Engineer: What problem does this site pose? The target is a HEPN domain-containing protein from an Acidimicrobiaceae bacterium, and the binder is a 63-residue minibinder.

Analyst: The site is a helical surface crowded with arginines, broken up by a few acids and one exposed phenylalanine. A binder has to answer the positive charge, give the aromatic ring a greasy partner, and keep its own acids away from the target's.

Engineer: Here are the two starting sequences.

Target: MEVEEGMNENTGDAGAPGGTGAPESPSNGAEAAFVDARVMHAMALERLDAADIRDAAEKAWCATKRATDGLIIARTGQEPKKSPDTTRLLRQLSFEDPHVRPLSHLYSTARDHLHGDCFYSGLCEPVEETLRLIRETGDYIAEAERLATRRAG

Starting binder: MTFDEFMKEFEEKLEEIAKDPNNKKEFLEAVFEFEDAWPFTSADNRRFDALVDEFMERMIAAQ

In silico complex, binder last:
Amino acid sequence: MEVEEGMNENTGDAGAPGGTGAPESPSNGAEAAFVDARVMHAMALERLDAADIRDAAEKAWCATKRATDGLIIARTGQEPKKSPDTTRLLRQLSFEDPHVRPLSHLYSTARDHLHGDCFYSGLCEPVEETLRLIRETGDYIAEAERLATRRAG
Amino acid sequence: MTFDEFMKEFEEKLEEIAKDPNNKKEFLEAVFEFEDAWPFTSADNRRFDALVDEFMERMIAAQ
Repeated sequence: MEVEEGMNENTGDAGAPGGTGAPESPSNGAEAAFVDARVMHAMALERLDAADIRDAAEKAWCATKRATDGLIIARTGQEPKKSPDTTRLLRQLSFEDPHVRPLSHLYSTARDHLHGDCFYSGLCEPVEETLRLIRETGDYIAEAERLATRRAG
Repeated sequence: MTFDEFMKEFEEKLEEIAKDPNNKKEFLEAVFEFEDAWPFTSADNRRFDALVDEFMERMIAAQ
């Protein structure tokens, strides 16, 4: 039976199982990754409201990584298994599709500035730049999702 | 080996590969090998990625 009325509007349903236990296709895995990314970004903004910039930066990096995973799954059918896999597969995709290259630059910035400098090292200056990167993570996710539906040659 | 020396060796490898802009597979393999060979700080990552981006743009433009 199809569950149409069960308004499954899970904007925060990052961990809930949505299907038969495992994604049957790349589109299911990609969608789950994009949902995770949006949840993580919402958490980042919540951490900013609580004045916890270091944790906000890490949540924004996590959102960036998950959106990137979604793009990779959608375009290649491969689910990154380890953290370095995301970086490598994005680099390969950006080489094959120039429209992805601006996104790959933003990914590297989030990894190095938000995750490395701010979260791990406490080096969040210039604070205005850190805040901008965290807030603009939503734009990253949207662009990754847009590129996910684009067929490369 | 210092990071500057590592980057010089990497750049020399990429210069050889980029002589044929169609060597995309070899390029990516070299990038992966060098990336694994160094315990990068964030500053190291920035320099590494900048060089990779430079050569990617060069190879794409030459096609």

Analyst: Everything we say about binding here, contacts and outcomes alike, comes from structure prediction; nobody has measured it. In the starting model, two binder helices face the target. On helix 2, K24, F27 and L28 lie against the target's F95, while E35 and D36 pair with its R91 and R88. On helix 3, D49, D53 and E57 also meet arginines, R46 pairs with the target's D117, and M56, M59 and I60 add to the cover over F95.

Engineer: Start with L to F at position 28, on helix 2. L28 packs against the target's R91, Q92 and F95. Is the swap a help, a hindrance, or neither for predicted binding?

Analyst: Neither, really; the variant is predicted to bind about as well, so the working design stays as it is. F28 keeps all three contacts, and the binder's K24 gains a salt bridge with the target's E96. Against that, F27 loses F95 and M56 loses R101. Those gains and losses may roughly cancel.

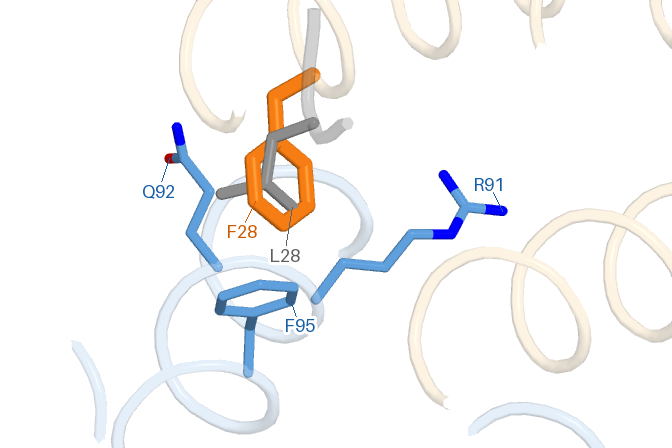
Close-up of L to F at position 28, with the old side chain gray, the new one orange, and target residues R91, Q92 and F95 blue. Only one of the repeated predictions is pictured each time, with dashes for its possible hydrogen bonds; the text follows the consensus of the predictions, so the two can differ.

Engineer: Consider V to E at position 31, one helical turn further along. V31 rests on the target's R91. Does the swap raise, lower, or preserve predicted binding?

Analyst: Lowers it, and V31 stays. An acid near an arginine sounds promising, but E31 isn't placed with any confidence, so no salt bridge can be counted on. The likely cost is the valine's nonpolar packing.

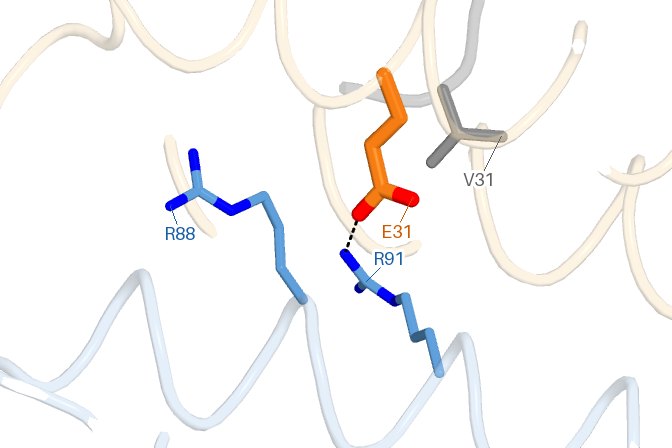
Close-up of V to E at position 31, with target residues R88 and R91.

Engineer: Next, F to N at position 32, also on helix 2. F32 packs against the target's R88. Does the swap sacrifice binding strength?

Analyst: No, predicted strength improves, and by a large margin. The working design now carries N32. The listed contact is the same, since N32 still packs on R88, so the contacts don't explain the size of the gain. One inference is that a small polar side chain sits more comfortably beside a charged arginine than a large aromatic one does.

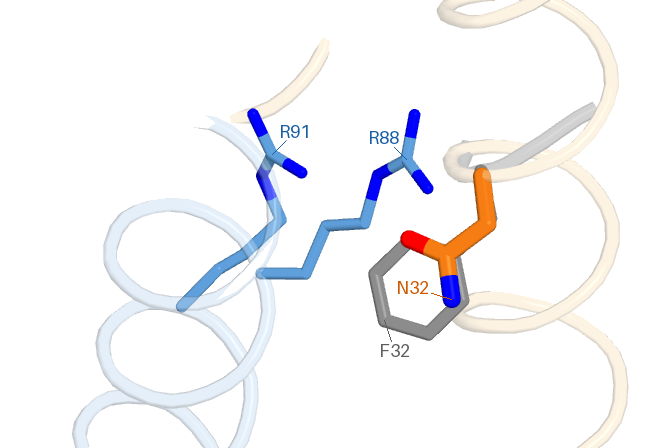
Close-up of F to N at position 32, with target residues R88 and R91.

Engineer: Now a double: L to I at position 28 with E to F at position 57. L28 touches the target's R91, Q92 and F95; E57, on helix 3, packs on R101 and forms a salt bridge with it. Would the pair disrupt binding?

Analyst: Yes, binding is predicted to be badly disrupted, and neither swap is kept. I28 holds R91 and F95 but loses Q92. F57 still packs on R101 without the salt bridge, and M56 loses R101 too. The missing negative charge is a plausible cause, but the two swaps can't be separated here.

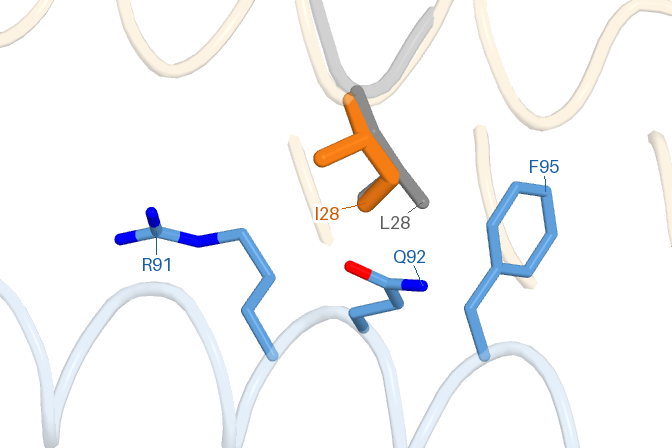
Close-up of L to I at position 28, with target residues R91, Q92 and F95.

Engineer: What about K to V at position 24, near the start of helix 2? K24 packs on the target's F95. A help, a hindrance, or neither?

Analyst: A hindrance, by the predictions, so K24 stays. V24 still reaches F95, though M56 loses R101. Valine keeps the greasy contact but drops the positive charge, which may matter with the target's acidic E96 next to F95 in the chain.

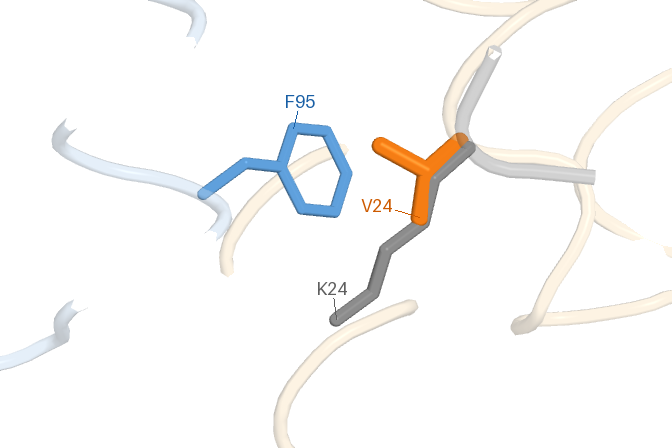
Close-up of K to V at position 24, with target residue F95.

Engineer: Then consider K to Q at position 24, which replaces the same F95 contact with a polar, uncharged side chain. Does it raise, lower, or preserve predicted binding?

Analyst: Lowers it, and the working design is unchanged. Q24 also packs on F95, so that contact alone doesn't account for the drop. Loss of the positive charge remains a reasonable guess.

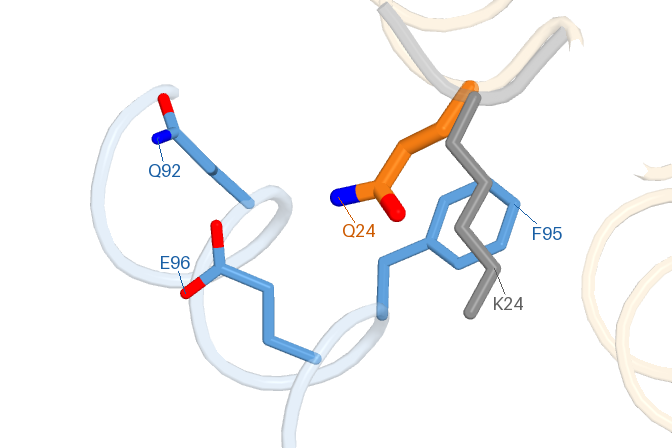
Close-up of K to Q at position 24, with target residues Q92, F95 and E96.

Engineer: Move to helix 3, with S to A at position 42. In the working design, S42 packs on the target's D112. Does losing the hydroxyl sacrifice binding strength?

Analyst: No, predicted strength is about preserved, though with no gain to justify carrying the swap forward. A42 still packs on D112, while M56 loses R101. The hydroxyl seems to contribute little in this version of the design.

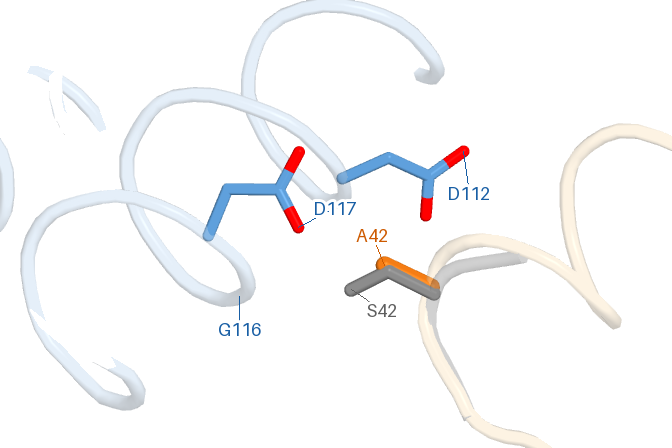
Close-up of S to A at position 42, with target residues D112, G116 and D117.

Engineer: Back to position 24, now K to E. The lysine's contact is still F95. Would reversing the charge disrupt binding?

Analyst: Yes, the model expects weaker binding, and K24 is retained. E24 packs on F95, but the binder's D53 loses its salt bridge with R101. An acid here probably sits poorly near the target's E96.

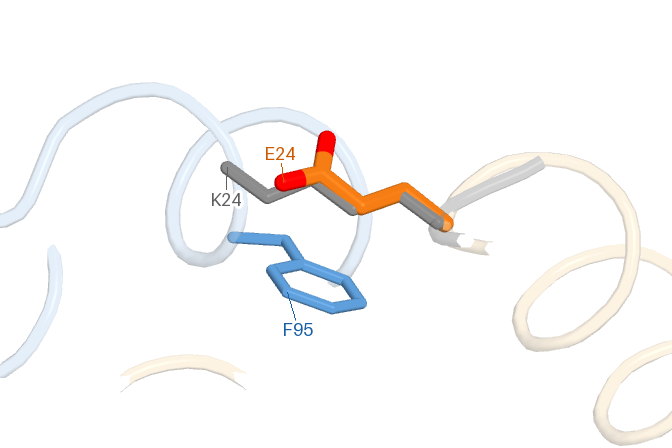
Close-up of K to E at position 24, with target residue F95.

Engineer: Could you give me your verdict on F to S at position 27, on helix 2? F27 packs on the target's F95.

Analyst: A hindrance, and a severe one in the predictions; F27 stays. S27 has no dependable position against the target. Serine is small and polar, so it likely can't replace the hydrophobic contact with F95.

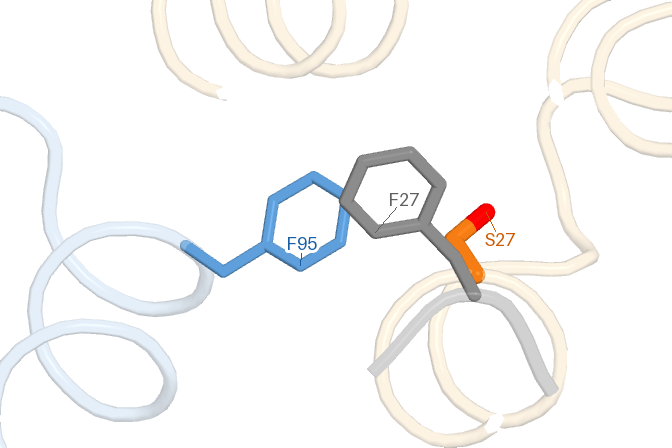
Close-up of F to S at position 27, with target residue F95.

Engineer: Consider a paired exchange of acids on helix 3: D to E at position 53 and E to D at position 57. D53 has a salt bridge with the target's R101 and a hydrogen bond to H105; E57 packs on R101 and pairs with it. Do the swaps raise, lower, or preserve predicted binding?

Analyst: Preserve it, near enough, so the working design keeps D53 and E57. Both new acids pair with R101, and E53 packs on H105 instead of hydrogen bonding to it. Keeping both negative charges probably matters more than their exact reach, at least when the two change together.

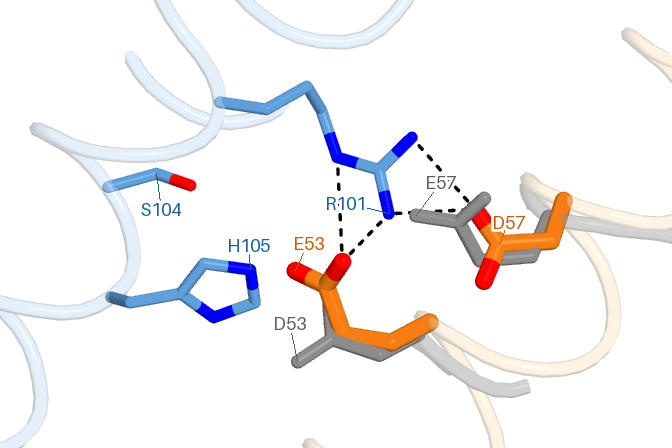
Close-up of D to E at position 53 and E to D at position 57, with target residues R101, S104 and H105.

Engineer: Return to position 27, this time F to L. The phenylalanine's partner is F95. Does leucine sacrifice binding strength?

Analyst: No, predicted strength improves, and L27 joins N32 in the working design. L27 still packs on F95. Leucine stays hydrophobic in a smaller side chain, which may fit better, though the contact list shows no difference.

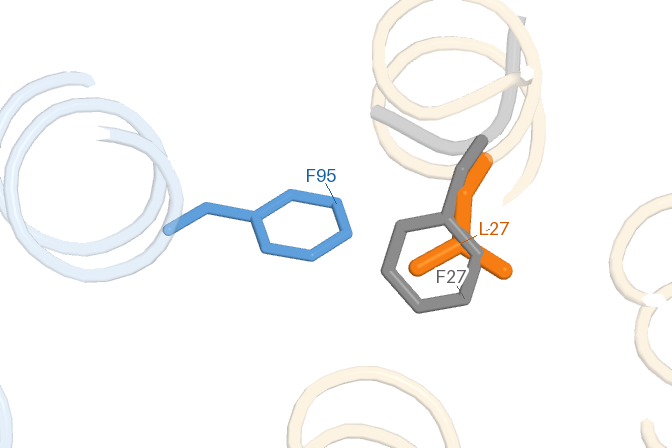
Close-up of F to L at position 27, with target residue F95.

Engineer: On helix 3, R46 packs on the target's D112 and forms a salt bridge with D117. Would R to L at position 46 disrupt binding?

Analyst: Yes, severely, according to the model, and R46 stays. L46 makes only a glancing contact with D112, and the salt bridge is gone. A neutral side chain can't answer the acids here, which is the likely reason.

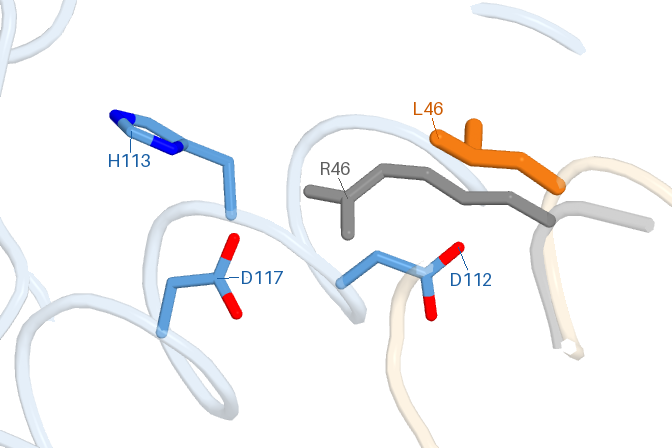
Close-up of R to L at position 46, with target residues D112, H113 and D117.

Engineer: K to E at position 24 comes up again, now beside L27 rather than F27. K24 still packs on F95. A help, a hindrance, or neither?

Analyst: A hindrance once more, and a large one in this background. The working design holds. E24 keeps F95, while D53 loses its hydrogen bond to H105. The same charge clash with nearby E96 is a fair inference.

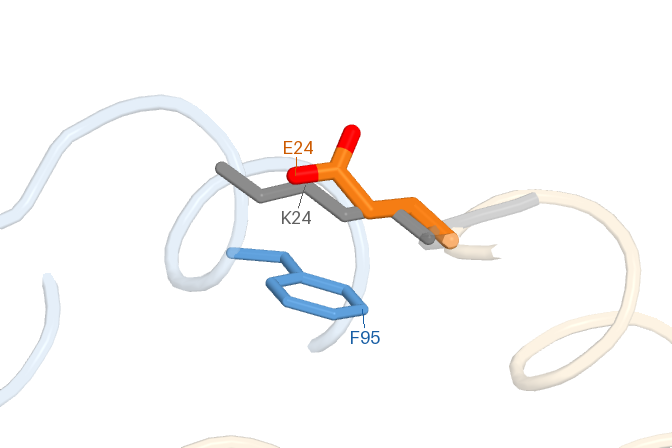
Close-up of K to E at position 24, with target residue F95.

Engineer: Consider K to S at position 24 together with E to H at position 35. K24 packs on F95, and E35 forms salt bridges with the target's R88 and R91. Is predicted binding raised, lowered, or preserved?

Analyst: Lowered, by a wide margin, and both original residues remain. Neither S24 nor H35 is placed confidently. Giving up the acid that faces two arginines is likely costly, but the pair doesn't show how much each swap contributes.

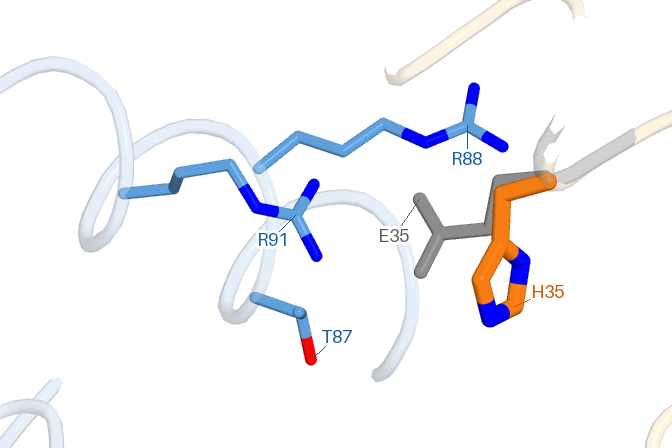
Close-up of E to H at position 35, with the variant laid onto the earlier design's pose and target residues T87, R88 and R91.

Engineer: Position 32 again: N to R. N32 packs on the target's R88. Does the arginine sacrifice binding strength?

Analyst: Yes, some predicted strength is sacrificed, so N32 stays. R32 comes close to R88, and two positive charges side by side should repel.

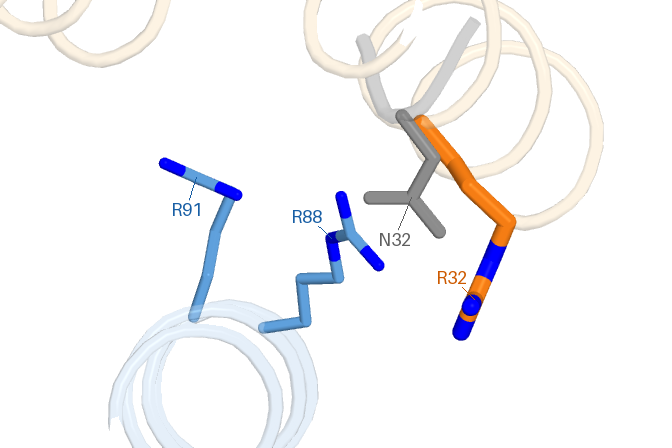
Close-up of N to R at position 32, with target residues R88 and R91.

Engineer: Now L to F at position 28 returns, paired with F to M at position 40. L28 packs on R91, Q92 and F95; F40, in the loop between the helices, has no steady target contact. Would the pair disrupt binding?

Analyst: No, it is predicted to enhance binding, and both swaps enter the working design. F28 holds the same three residues, K24 gains a salt bridge with E96, and M40 still has no steady contact. The new salt bridge may help, but L to F was about neutral alone in an earlier background, so the credit can't be assigned.

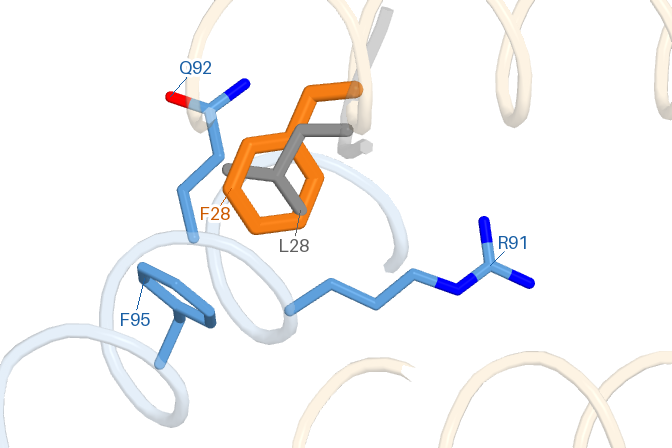
Close-up of L to F at position 28, with target residues R91, Q92 and F95.

Engineer: And E to F at position 35 with V to I at position 52? E35 bridges R88 and R91; V52, on helix 3, only grazes R91. A help, a hindrance, or neither?

Analyst: A hindrance, and a large one by prediction, so neither is carried forward. F35 packs on the target's P84, T87 and R88, and I52 packs on R91, yet E35's salt bridges are gone and S42 loses its hydrogen bond to D117. The extra packing apparently doesn't repay the lost charge, though the swaps came together.

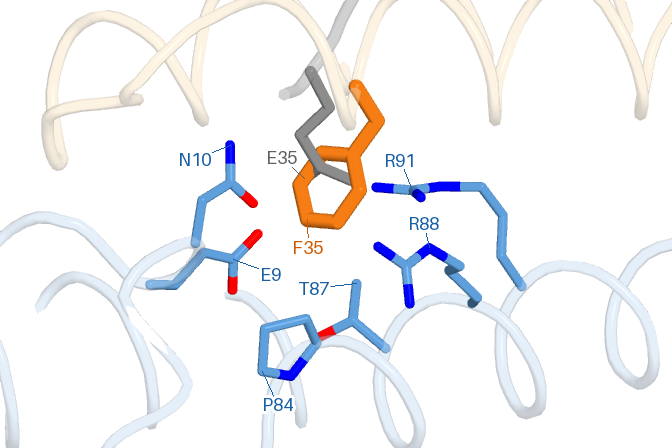
Close-up of E to F at position 35, with target residues E9, N10, P84, T87, R88 and R91.

Engineer: Which design stands as the overall best, then?

Analyst: The one with F27L, L28F, F32N and F40M, in the working design's final form. It is predicted to bind far better than the start.

Final binder: MTFDEFMKEFEEKLEEIAKDPNNKKELFEAVNEFEDAWPMTSADNRRFDALVDEFMERMIAAQ

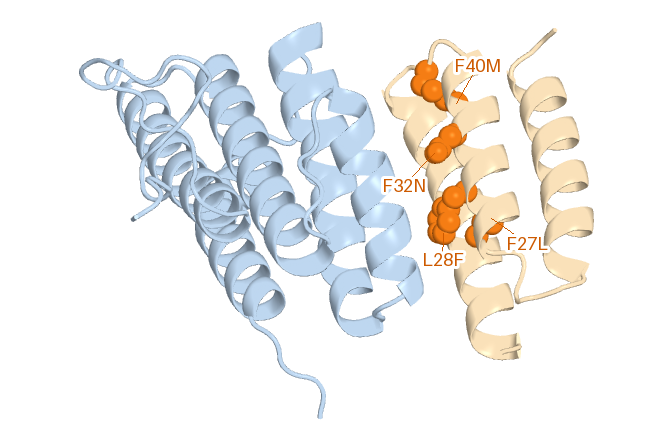
The whole final complex, with the target pale blue, the binder pale orange, and the side chains that differ from the start shown as orange spheres.

Engineer: What does this target want from a binder?

Analyst: The predictions favor acids facing its arginines: E35 and D36 toward R88 and R91, D49 toward R91 and R111, and D53 and E57 toward R101. Trading D and E at 53 and 57 together looks tolerable; the variants that removed the acid at 35 or 57 fared far worse, but always alongside another swap.

Around F95, they favor hydrophobic side chains, with leucine at 27 ahead of phenylalanine and serine far behind. Position 28 accepts leucine or phenylalanine, and M56, M59 and I60 complete the cover. V31 should stay nonpolar rather than become an acid.

Positive charge belongs where the target is acidic: K24 near E96, and R46 at D117. At 24, valine, glutamine and glutamate all look worse. Beside R88, position 32 favors a small polar asparagine over phenylalanine or arginine. S42 tolerated alanine in an earlier background, so it looks less critical.

What to avoid is an acid at 24, an added positive charge beside R88, and greasy replacements for the residues that form salt bridges. Touching the same target residue isn't enough; several weaker variants did that too.